How can a nanobody hold on to a surface that mixes greasy side chains with acids and small polar groups? Covering the greasy parts releases water, but any polar group buried along with them needs a new partner. That is the problem posed by the helices and strands of this site on an integron-associated effector binding protein domain-containing protein from Bacillaceae.

Target: MTGEKREETFRIVGLKGKGNFADFSTEVPSLAQRIMEKIDELQAVTGPEVAIYEPKRDRDHVEGIYYVGVIVNDPLTSVPDGMTYLELNEEYAMGKGHDIENLHKDLMNWMDDQGYQRKTEAYIVETYHPMEDGGEEVVVYLPIEGA

Starting nanobody: QVQLVESGGGSVQAGGSLRLSCAASGNTDNIVNMGWFRQAPGKEREGVAALNTDTGATYYADSVKGRFTVSLDNAKNTVYLQMNSLKPEDTALYYCAATVYEKKKHRSPFRAKIYWGQGTQVTVSA

Co-folded model of the target and the binder:
């Protein structure tokens, strides 16, 4: 896997969740189902589906914030009730793949090889990109400290 | 397809104990998480406890830590919730949920299916 260092700005409309990191494997998909029920209320041209996650900083950091939603190309002045609009701007280590768990591990290893440090106070970003064959490519962005 | 059957709900006085069970059947090979949620009247459904079926890691809401224990019997695909030191505020309809991914390694939250049980009522009297 070959990573890439990139500065990115993400504009996201989504639903916010908060809970134990351990519950994310159930709660995050549950929240994704909820936004799909509400997505028609959004009167904007939307890009890819996205999830963002507060990184776990240490053993004592047991709860985190997450959002699930869609990328938008332009800033929005209003969003439907219950949704949140966010802008993120960071330097990221970026990687693409189909095996999300291994992609995170491989990208973190690539960062270590490059001497990049993770920025634990910024959100991890995952974007999901449908492919012509019916599959899906995932892009993971891990924020970089101190650039 | 995954089917979840809950049991063990009932009425108990404060300080008492109950044990909930949730048996999973069907295509269970792609289950990656099983957990318990609850919904009290007039409140949103909230997570209570969860277990990662791959790693065995367990997780609890702050309101139940030290009182509730989740466990898994892999041979029976059954998750349990042992509820001790019950309080009136634990009164709720308790649901089991299982998270299944279309592809085990591609765990996009937008490609997950969540299966829910019918719910089992827990009522705790003062």
């Amino acid at each position: 896997m070959t990573g890439e260092k990139r500065e990115e700005t993400f504009r996201i409309v989504g639903l916010k969740g908060k809970g134990n990191f351990a519950d994310f494997s159930t709660e995050v998909p549950s929240l994704a189902q909820r936004i799909m029920e509400k997505i028609d209320e959004l009167q904007a041209v939307t890009g890819p589906e996205v999830a963002i996650y507060e990184p776990k900083r240490d053993r004592d950091h047991v709860e985190g914030i997450y959002y699930v939603g869609v990328i938008v190309n332009d800033p929005l002045t209003s969003v439907p009730d219950g949704m949140t609009y966010l802008e993120l701007n960071e330097e990221y280590a970026m990687g693409k793949g189909h095996d999300i768990e291994n992609l995170h591990k491989d990208l973190m290893n690539w960062m270590d090889d490059q001497g990049y440090q993770r920025k634990t106070e910024a959100y991890i970003v995952e974007t999901y990109h449908p492919m012509e064959d019916g599959g899906e490519e995932v892009v993971v962005y891990l924020p970089i400290e101190g650039a | 397809q995954v089917q979840l059957v809950e049991s063990g709900g009932g009425s108990v006085q404060a300080g008492g104990s109950l044990r909930l069970s949730c048996a999973a059947s069907g295509n269970t090979d792609n289950i990656v998480n099983m957990g318990w949620f609850r919904q009290a009247p007039g409140k949103e459904r909230e997570g209570v406890a969860a277990l990662n079926t791959d790693t065995g890691a367990t997780y609890y809401a702050d309101s139940v830590k030290g009182r509730f224990t989740v466990s898994l019997d892999n041979a029976k695909n059954t998750v349990y919730l042992q509820m001790n030191s019950l309080k009136p505020e634990d009164t709720a309809l308790y649901y089991c949920a299982a998270t299944v991914y279309e592809k085990k390694k591609h765990r996009s939250p937008f490609r997950a299916k969540i299966y829910w049980g019918q719910g089992t009522q827990v009522t705790v009297s003062a």

All structures and binding effects here are computed, and none has been tested by experiment. Numbering runs sequentially along each chain, not by an antibody scheme, and mutations are always in the binder.

Initially, the binder's CDR3 loop sets P109 against target V28, P29 and Y128, and F110 into a largely hydrophobic pocket that includes target A32, M36, V50 and V68. This design is the first running best.

Trial 1. What does N33→R + A112→L do?

Result: A large predicted loss. Binder N33, in CDR1, hydrogen-bonds to target S25 and T26, and A112, in CDR3, rests on target P29. With both enlarged, no reliable complex emerges. Crowding is plausible, but either mutation could be responsible.

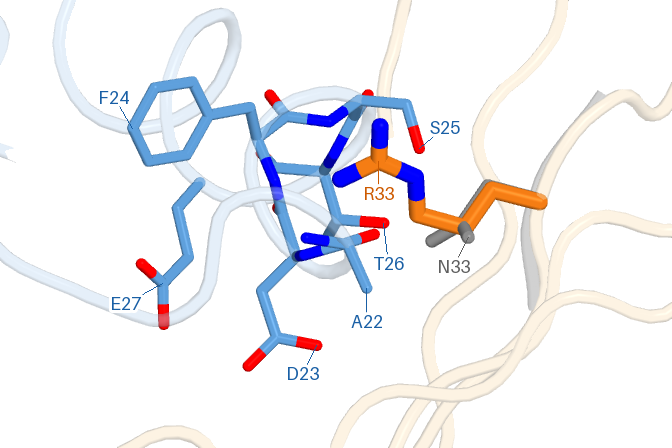
N33→R laid onto the earlier pose near target S25 and T26, with the old side chain gray, the new one orange and target residues blue. Each close-up shows one of several predicted models, with close polar atoms joined by dashes; some don't hold up in repeat predictions, and the text doesn't count them.

Trial 2. How does the CDR3 pair K105→N + I114→V fare?

Result: It is a far better predicted binder and becomes the running best. N105 gives up lysine's salt bridge to target D99 and backbone hydrogen bond to target I100. V114 keeps target P29 and trades S30 for T26. In the framework, binder F37 reaches target D23 and R45 pairs with target E27. The nanobody may be seated better, though neither mutation can claim the credit alone.

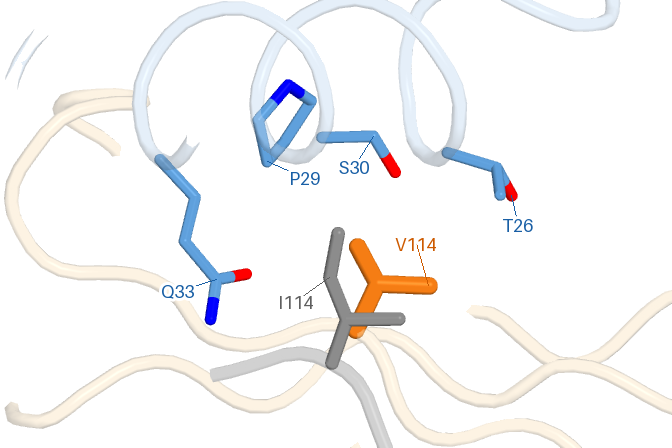
I114→V beside target T26, P29 and S30.

Trial 3. What follows from H106→F in CDR3?

Result: It is predicted to be harmless but no real help, and is not kept. Histidine only grazes the target, whereas phenylalanine lies against target H98 and E136 to V138. Binder R111 gains salt bridges to target E49 and E136, while R45 loses its link to target E27. These changes may cancel.

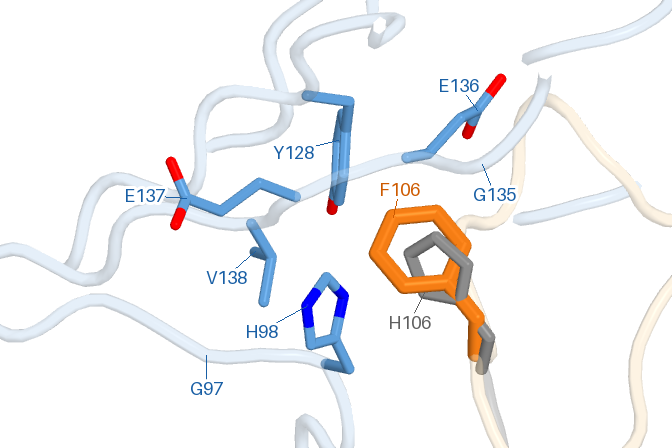
H106→F beside target H98, E136, E137 and V138.

Trial 4. And N33→R on its own?

Result: It underperforms badly in silico. Arginine still hydrogen-bonds to target S25 and reaches the backbone of A22, but the bond to T26 is gone. A long, charged side chain seems a poor match for this close approach to the helix.

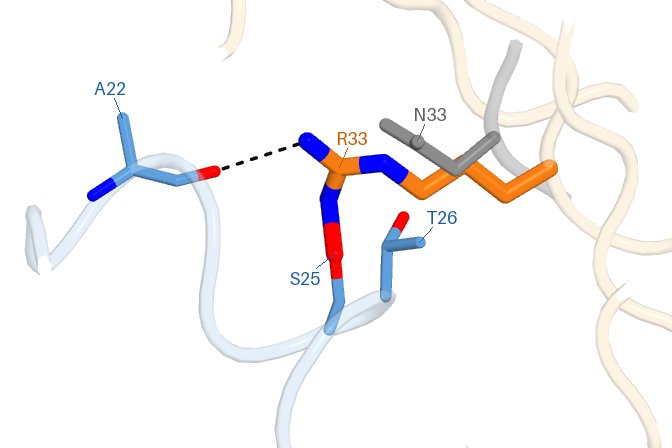
N33→R beside target A22, S25 and T26.

Trial 5. What about T99→L + P109→K, both in CDR3?

Result: The pair is predicted to be very harmful, and its placement is uncertain. Binder T99 had hydrogen-bonded to the backbone of target S25, which leucine's side chain cannot do. Lysine brings charge to proline's hydrophobic contact and removes a ring that restrains the loop. Either could matter.

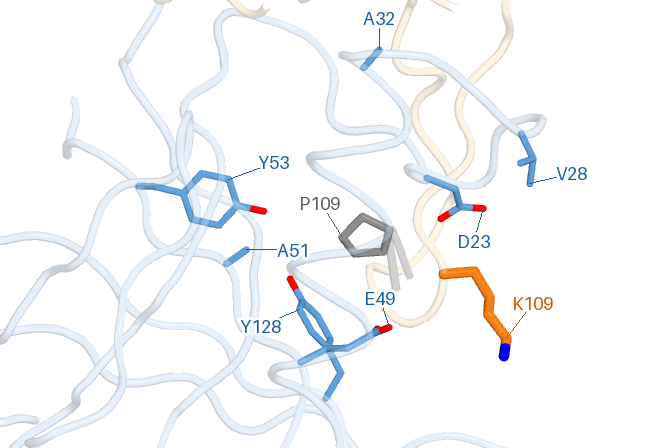
P109→K near target V28, E49 and Y128.

Trial 6. How does Y59→V + N105→W compare?

Result: A much poorer predicted binder. In CDR2, valine still touches target A22 as tyrosine did, and tryptophan, like asparagine, only skims target H98 and D99. Binder R111 loses a backbone partner in target G134, but the contacts hardly explain so large a drop.

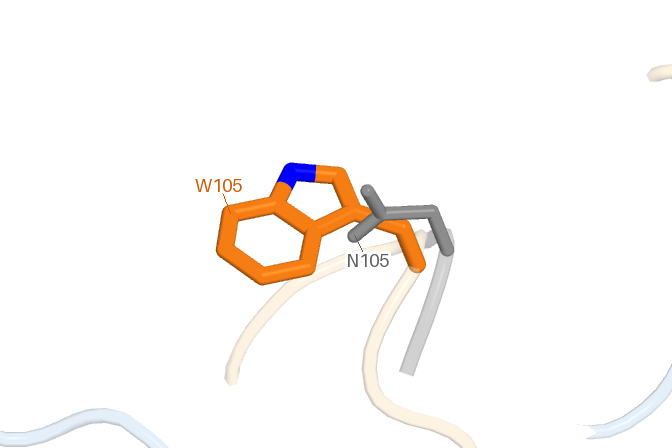
N105→W, with no target residue close enough to be drawn.

Trial 7. What happens with R111→N + V114→E?

Result: The predicted loss is large, with no dependable pose. Binder R111 had lain along target E136 and bonded to the G134 backbone, while V114 covered target T26 and P29. Putting an acid against that proline, near target E27, may be costly, though the two effects are not separated.

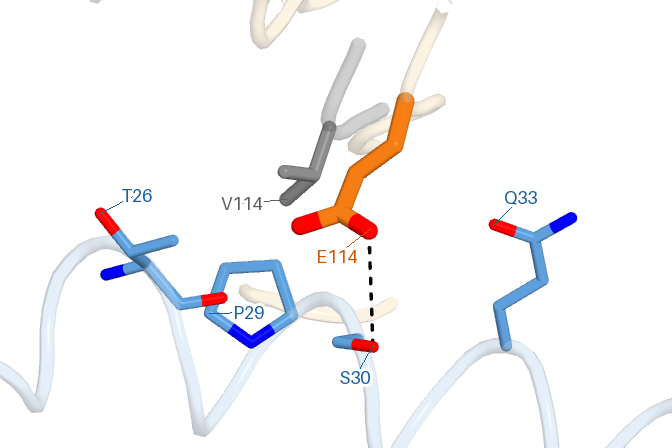
V114→E near target T26, P29 and S30.

Trial 8. Where does T99→V + H106→K lead?

Result: The variant heavily underperforms in silico and cannot be placed with confidence. Valine lacks the hydroxyl that bonded to target S25, and lysine replaces a ring near target H98 and E136 with a flexible charge. This trial alone cannot apportion the loss.

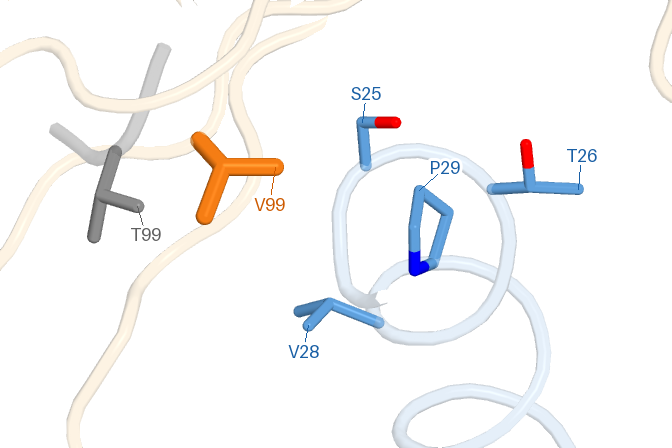
T99→V near target S25, T26 and P29.

Trial 9. What is the effect of N105→H + F110→L?

Result: A steep predicted loss, without a trustworthy complex. Binder N105 has little contact to lose, whereas F110 fills the pocket around target M36 and V68. Leucine's smaller, nonplanar side chain is the likelier cause, although it is not tested alone.

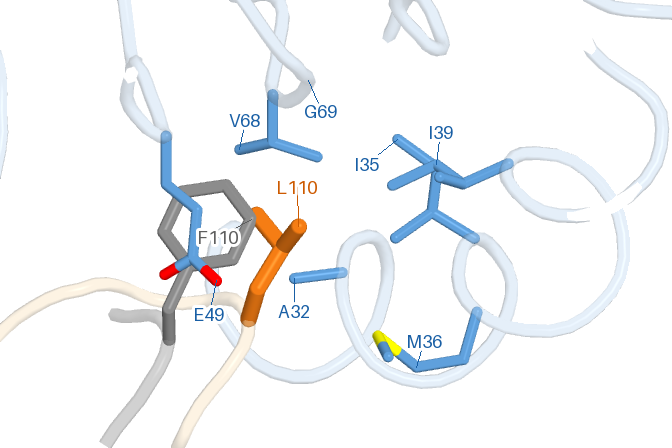
F110→L near target A32, M36 and V68.

Trial 10. How about P109→V + F110→V?

Result: This is a far poorer predicted binder, with an unresolved pose. Both positions stay hydrophobic but lose the rings that met target P29, M36 and Y128. Greasiness without the matching shape appears insufficient.

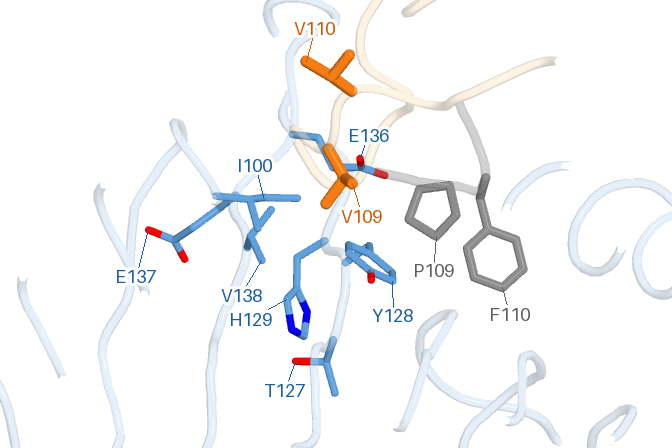
P109→V + F110→V laid onto the earlier pose, with target Y128, H129 and E136 drawn.

Trial 11. What does P109→F + R111→G bring?

Result: Predicted binding falls sharply, and no convincing arrangement is found. Phenylalanine adds bulk where proline met target V28 and Y128, and glycine removes the side chain that lay on target E136. Together they may loosen the loop around binder F110.

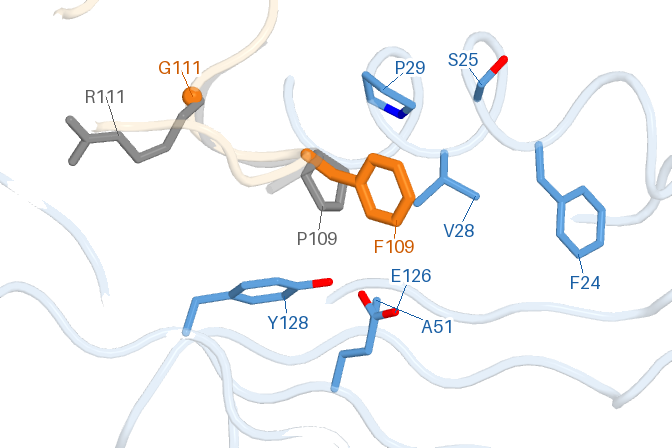
P109→F + R111→G near target V28, P29 and Y128.

Trial 12. What comes of R111→Q + V114→I?

Result: These are predicted to be strongly harmful, leaving the pose in doubt. Glutamine removes the positive charge beside target E136, and isoleucine restores the starting bulk at target P29. The reversal may undo part of trial 2's gain, but its share is unknown.

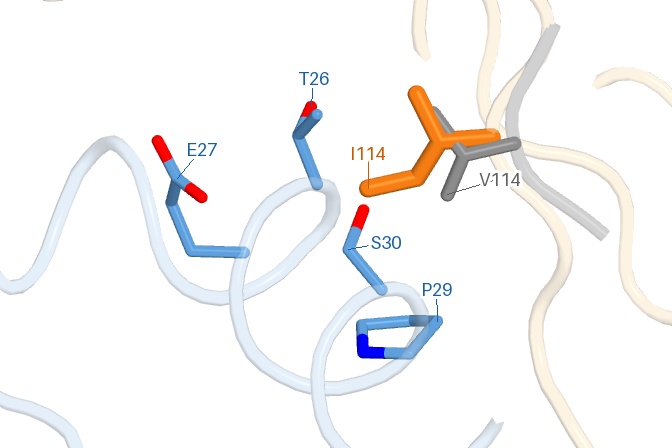
V114→I laid onto the earlier pose near target T26, P29 and S30.

Trial 13. How does the CDR3 pair A97→H + P109→I perform?

Result: A large predicted loss. Histidine hydrogen-bonds to target T26, which alanine only brushed, and isoleucine adds target A32 and V68 to proline's contacts. However, binder F110 slips from target G69, R45 loses target E27, and R111 swaps target G134 for E49 and E136 salt bridges. The added bulk may shift the whole fit unfavorably.

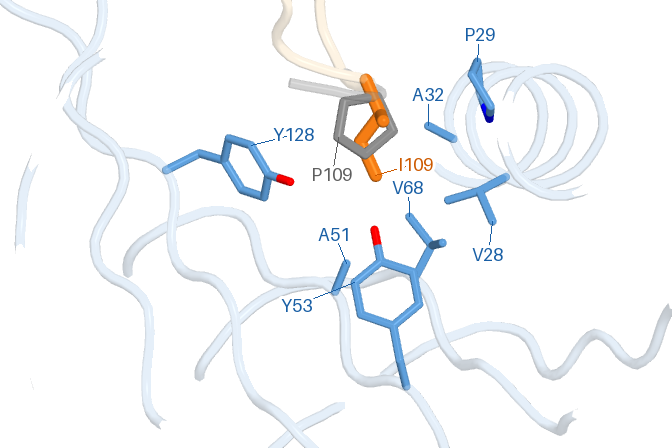
P109→I beside target V28, P29, A32, V68 and Y128.

Trial 14. What about T99→V + V114→F?

Result: The design underperforms by a wide margin in silico and has no settled pose. The hydroxyl bond to target S25 is removed, and a large ring replaces the valine on target T26 and P29. That ring may be too big for the space.

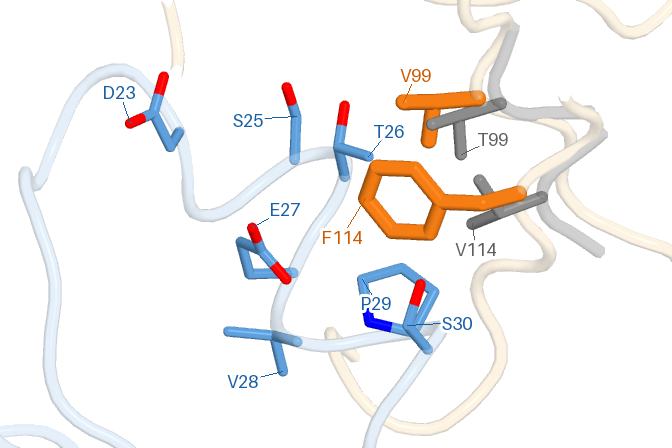
T99→V + V114→F laid onto the earlier pose near target S25, T26 and P29.

Trial 15. What does T99→V do by itself?

Result: It outperforms the running best in silico and replaces it. Valine, similar to threonine in shape, exchanges the bond to target S25 for nonpolar contact with T26. Binder V114 leaves that threonine, H106 bonds to the backbone of target H98, and R111 pairs with target E136. The hydroxyl thus appears dispensable, which points to H106→K and V114→F as the liabilities in trials 8 and 14.

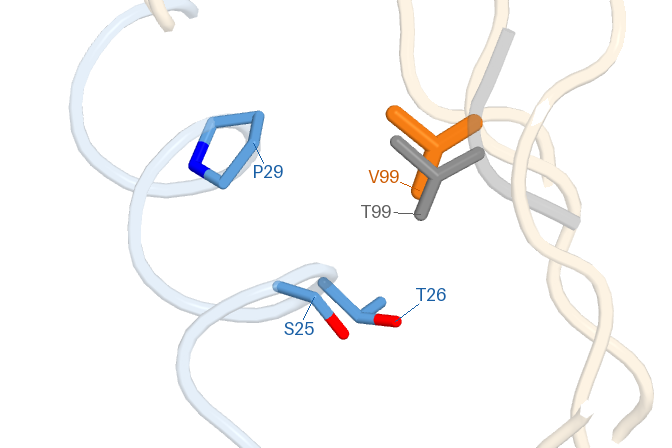
T99→V beside target S25, T26 and P29.

Trial 16. What follows from V99→L?

Result: Leucine makes a much poorer predicted binder. It touches target S25 and P29 instead of T26, and binder H106 loses its hold on target H98. Since threonine and valine both fare better, the position seems to favor a short side chain branched close to the backbone.

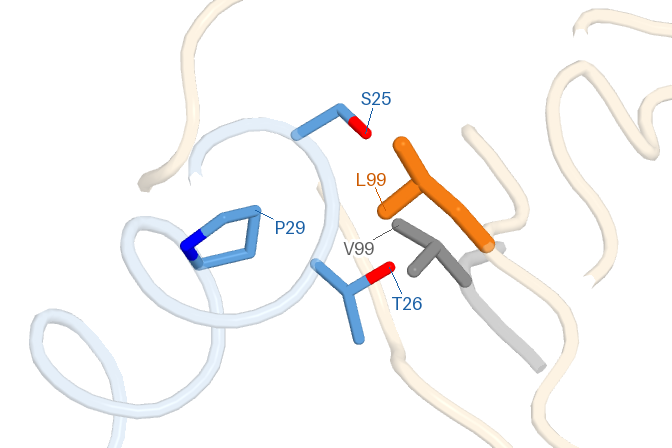
V99→L beside target S25, T26 and P29.

Trial 17. How does N105→G + R111→S compare?

Result: A predicted gain, carried forward as the running best. Neither new residue makes much contact, and the salt bridge from position 111 to target E136 disappears, as does the bond from binder N33 to target S25. Instead, binder H106 moves from target H98 to G134 and G135, and the S108 backbone bonds to target E136. The smaller residues may jointly let CDR3 settle against this strand. Arginine is evidently not essential, at least alongside G105.

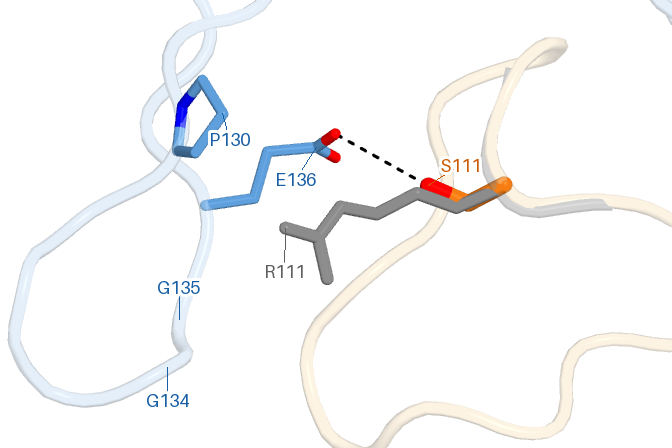
R111→S near target G134, G135 and E136.

Trial 18. What is the effect of F110→Y + K113→F in CDR3?

Result: The pair is predicted to be severely harmful, and the complex is unreliable. Tyrosine would bring a hydroxyl into the mostly nonpolar pocket at target M36 and V68. Phenylalanine replaces a lysine that only grazed target Q33. The hydroxyl is a reasonable but unproven suspect.

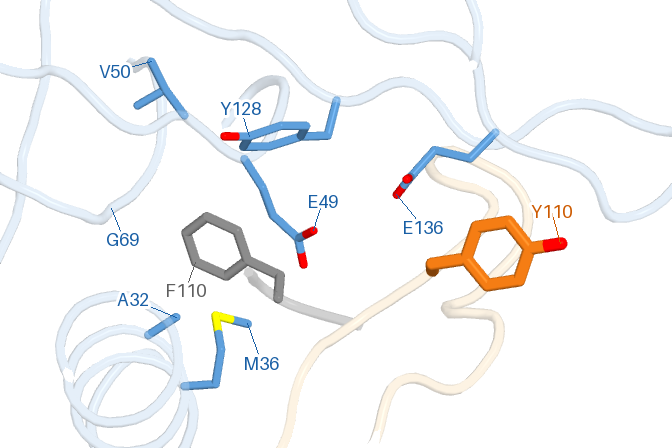
F110→Y laid onto the earlier pose near target A32, M36, E49 and V50.

The overall best is the trial 17 design, which differs from the start by T99→V + K105→G + R111→S + I114→V. It is a far better predicted binder, with a confidently modeled interface.

Final nanobody: QVQLVESGGGSVQAGGSLRLSCAASGNTDNIVNMGWFRQAPGKEREGVAALNTDTGATYYADSVKGRFTVSLDNAKNTVYLQMNSLKPEDTALYYCAAVVYEKKGHRSPFSAKVYWGQGTQVTVSA

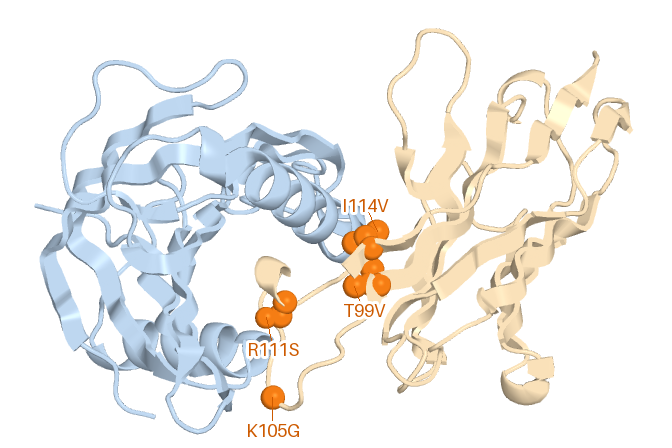
The whole final complex, with the target pale blue, the binder pale orange and side chains that differ from the start as orange spheres.

What does this target want? The predictions favor a hydrophobic core of binder P109 on target V28, P29 and Y128, with F110 in the pocket around target A32, M36, V50 and V68. Every variant altering either loses heavily, though always with a second mutation present.

Along the target helix from T26 to S30, they favor compact nonpolar residues: binder V99, A112 and V114. Binder F37 and W116 also cover target T26, Y59 touches target A22, and R45 pairs with target E27. At the target's G134 to E136 strand, they favor hydrogen bonds from binder H106 and S108, with small residues at 105 and 111 as a pair.

The predictions argue against arginine at binder position 33, leucine at 99, lysine at 106 and phenylalanine at 114. Extra contacts and salt bridges do not reliably improve modeled binding here, and a close fit appears to count for more.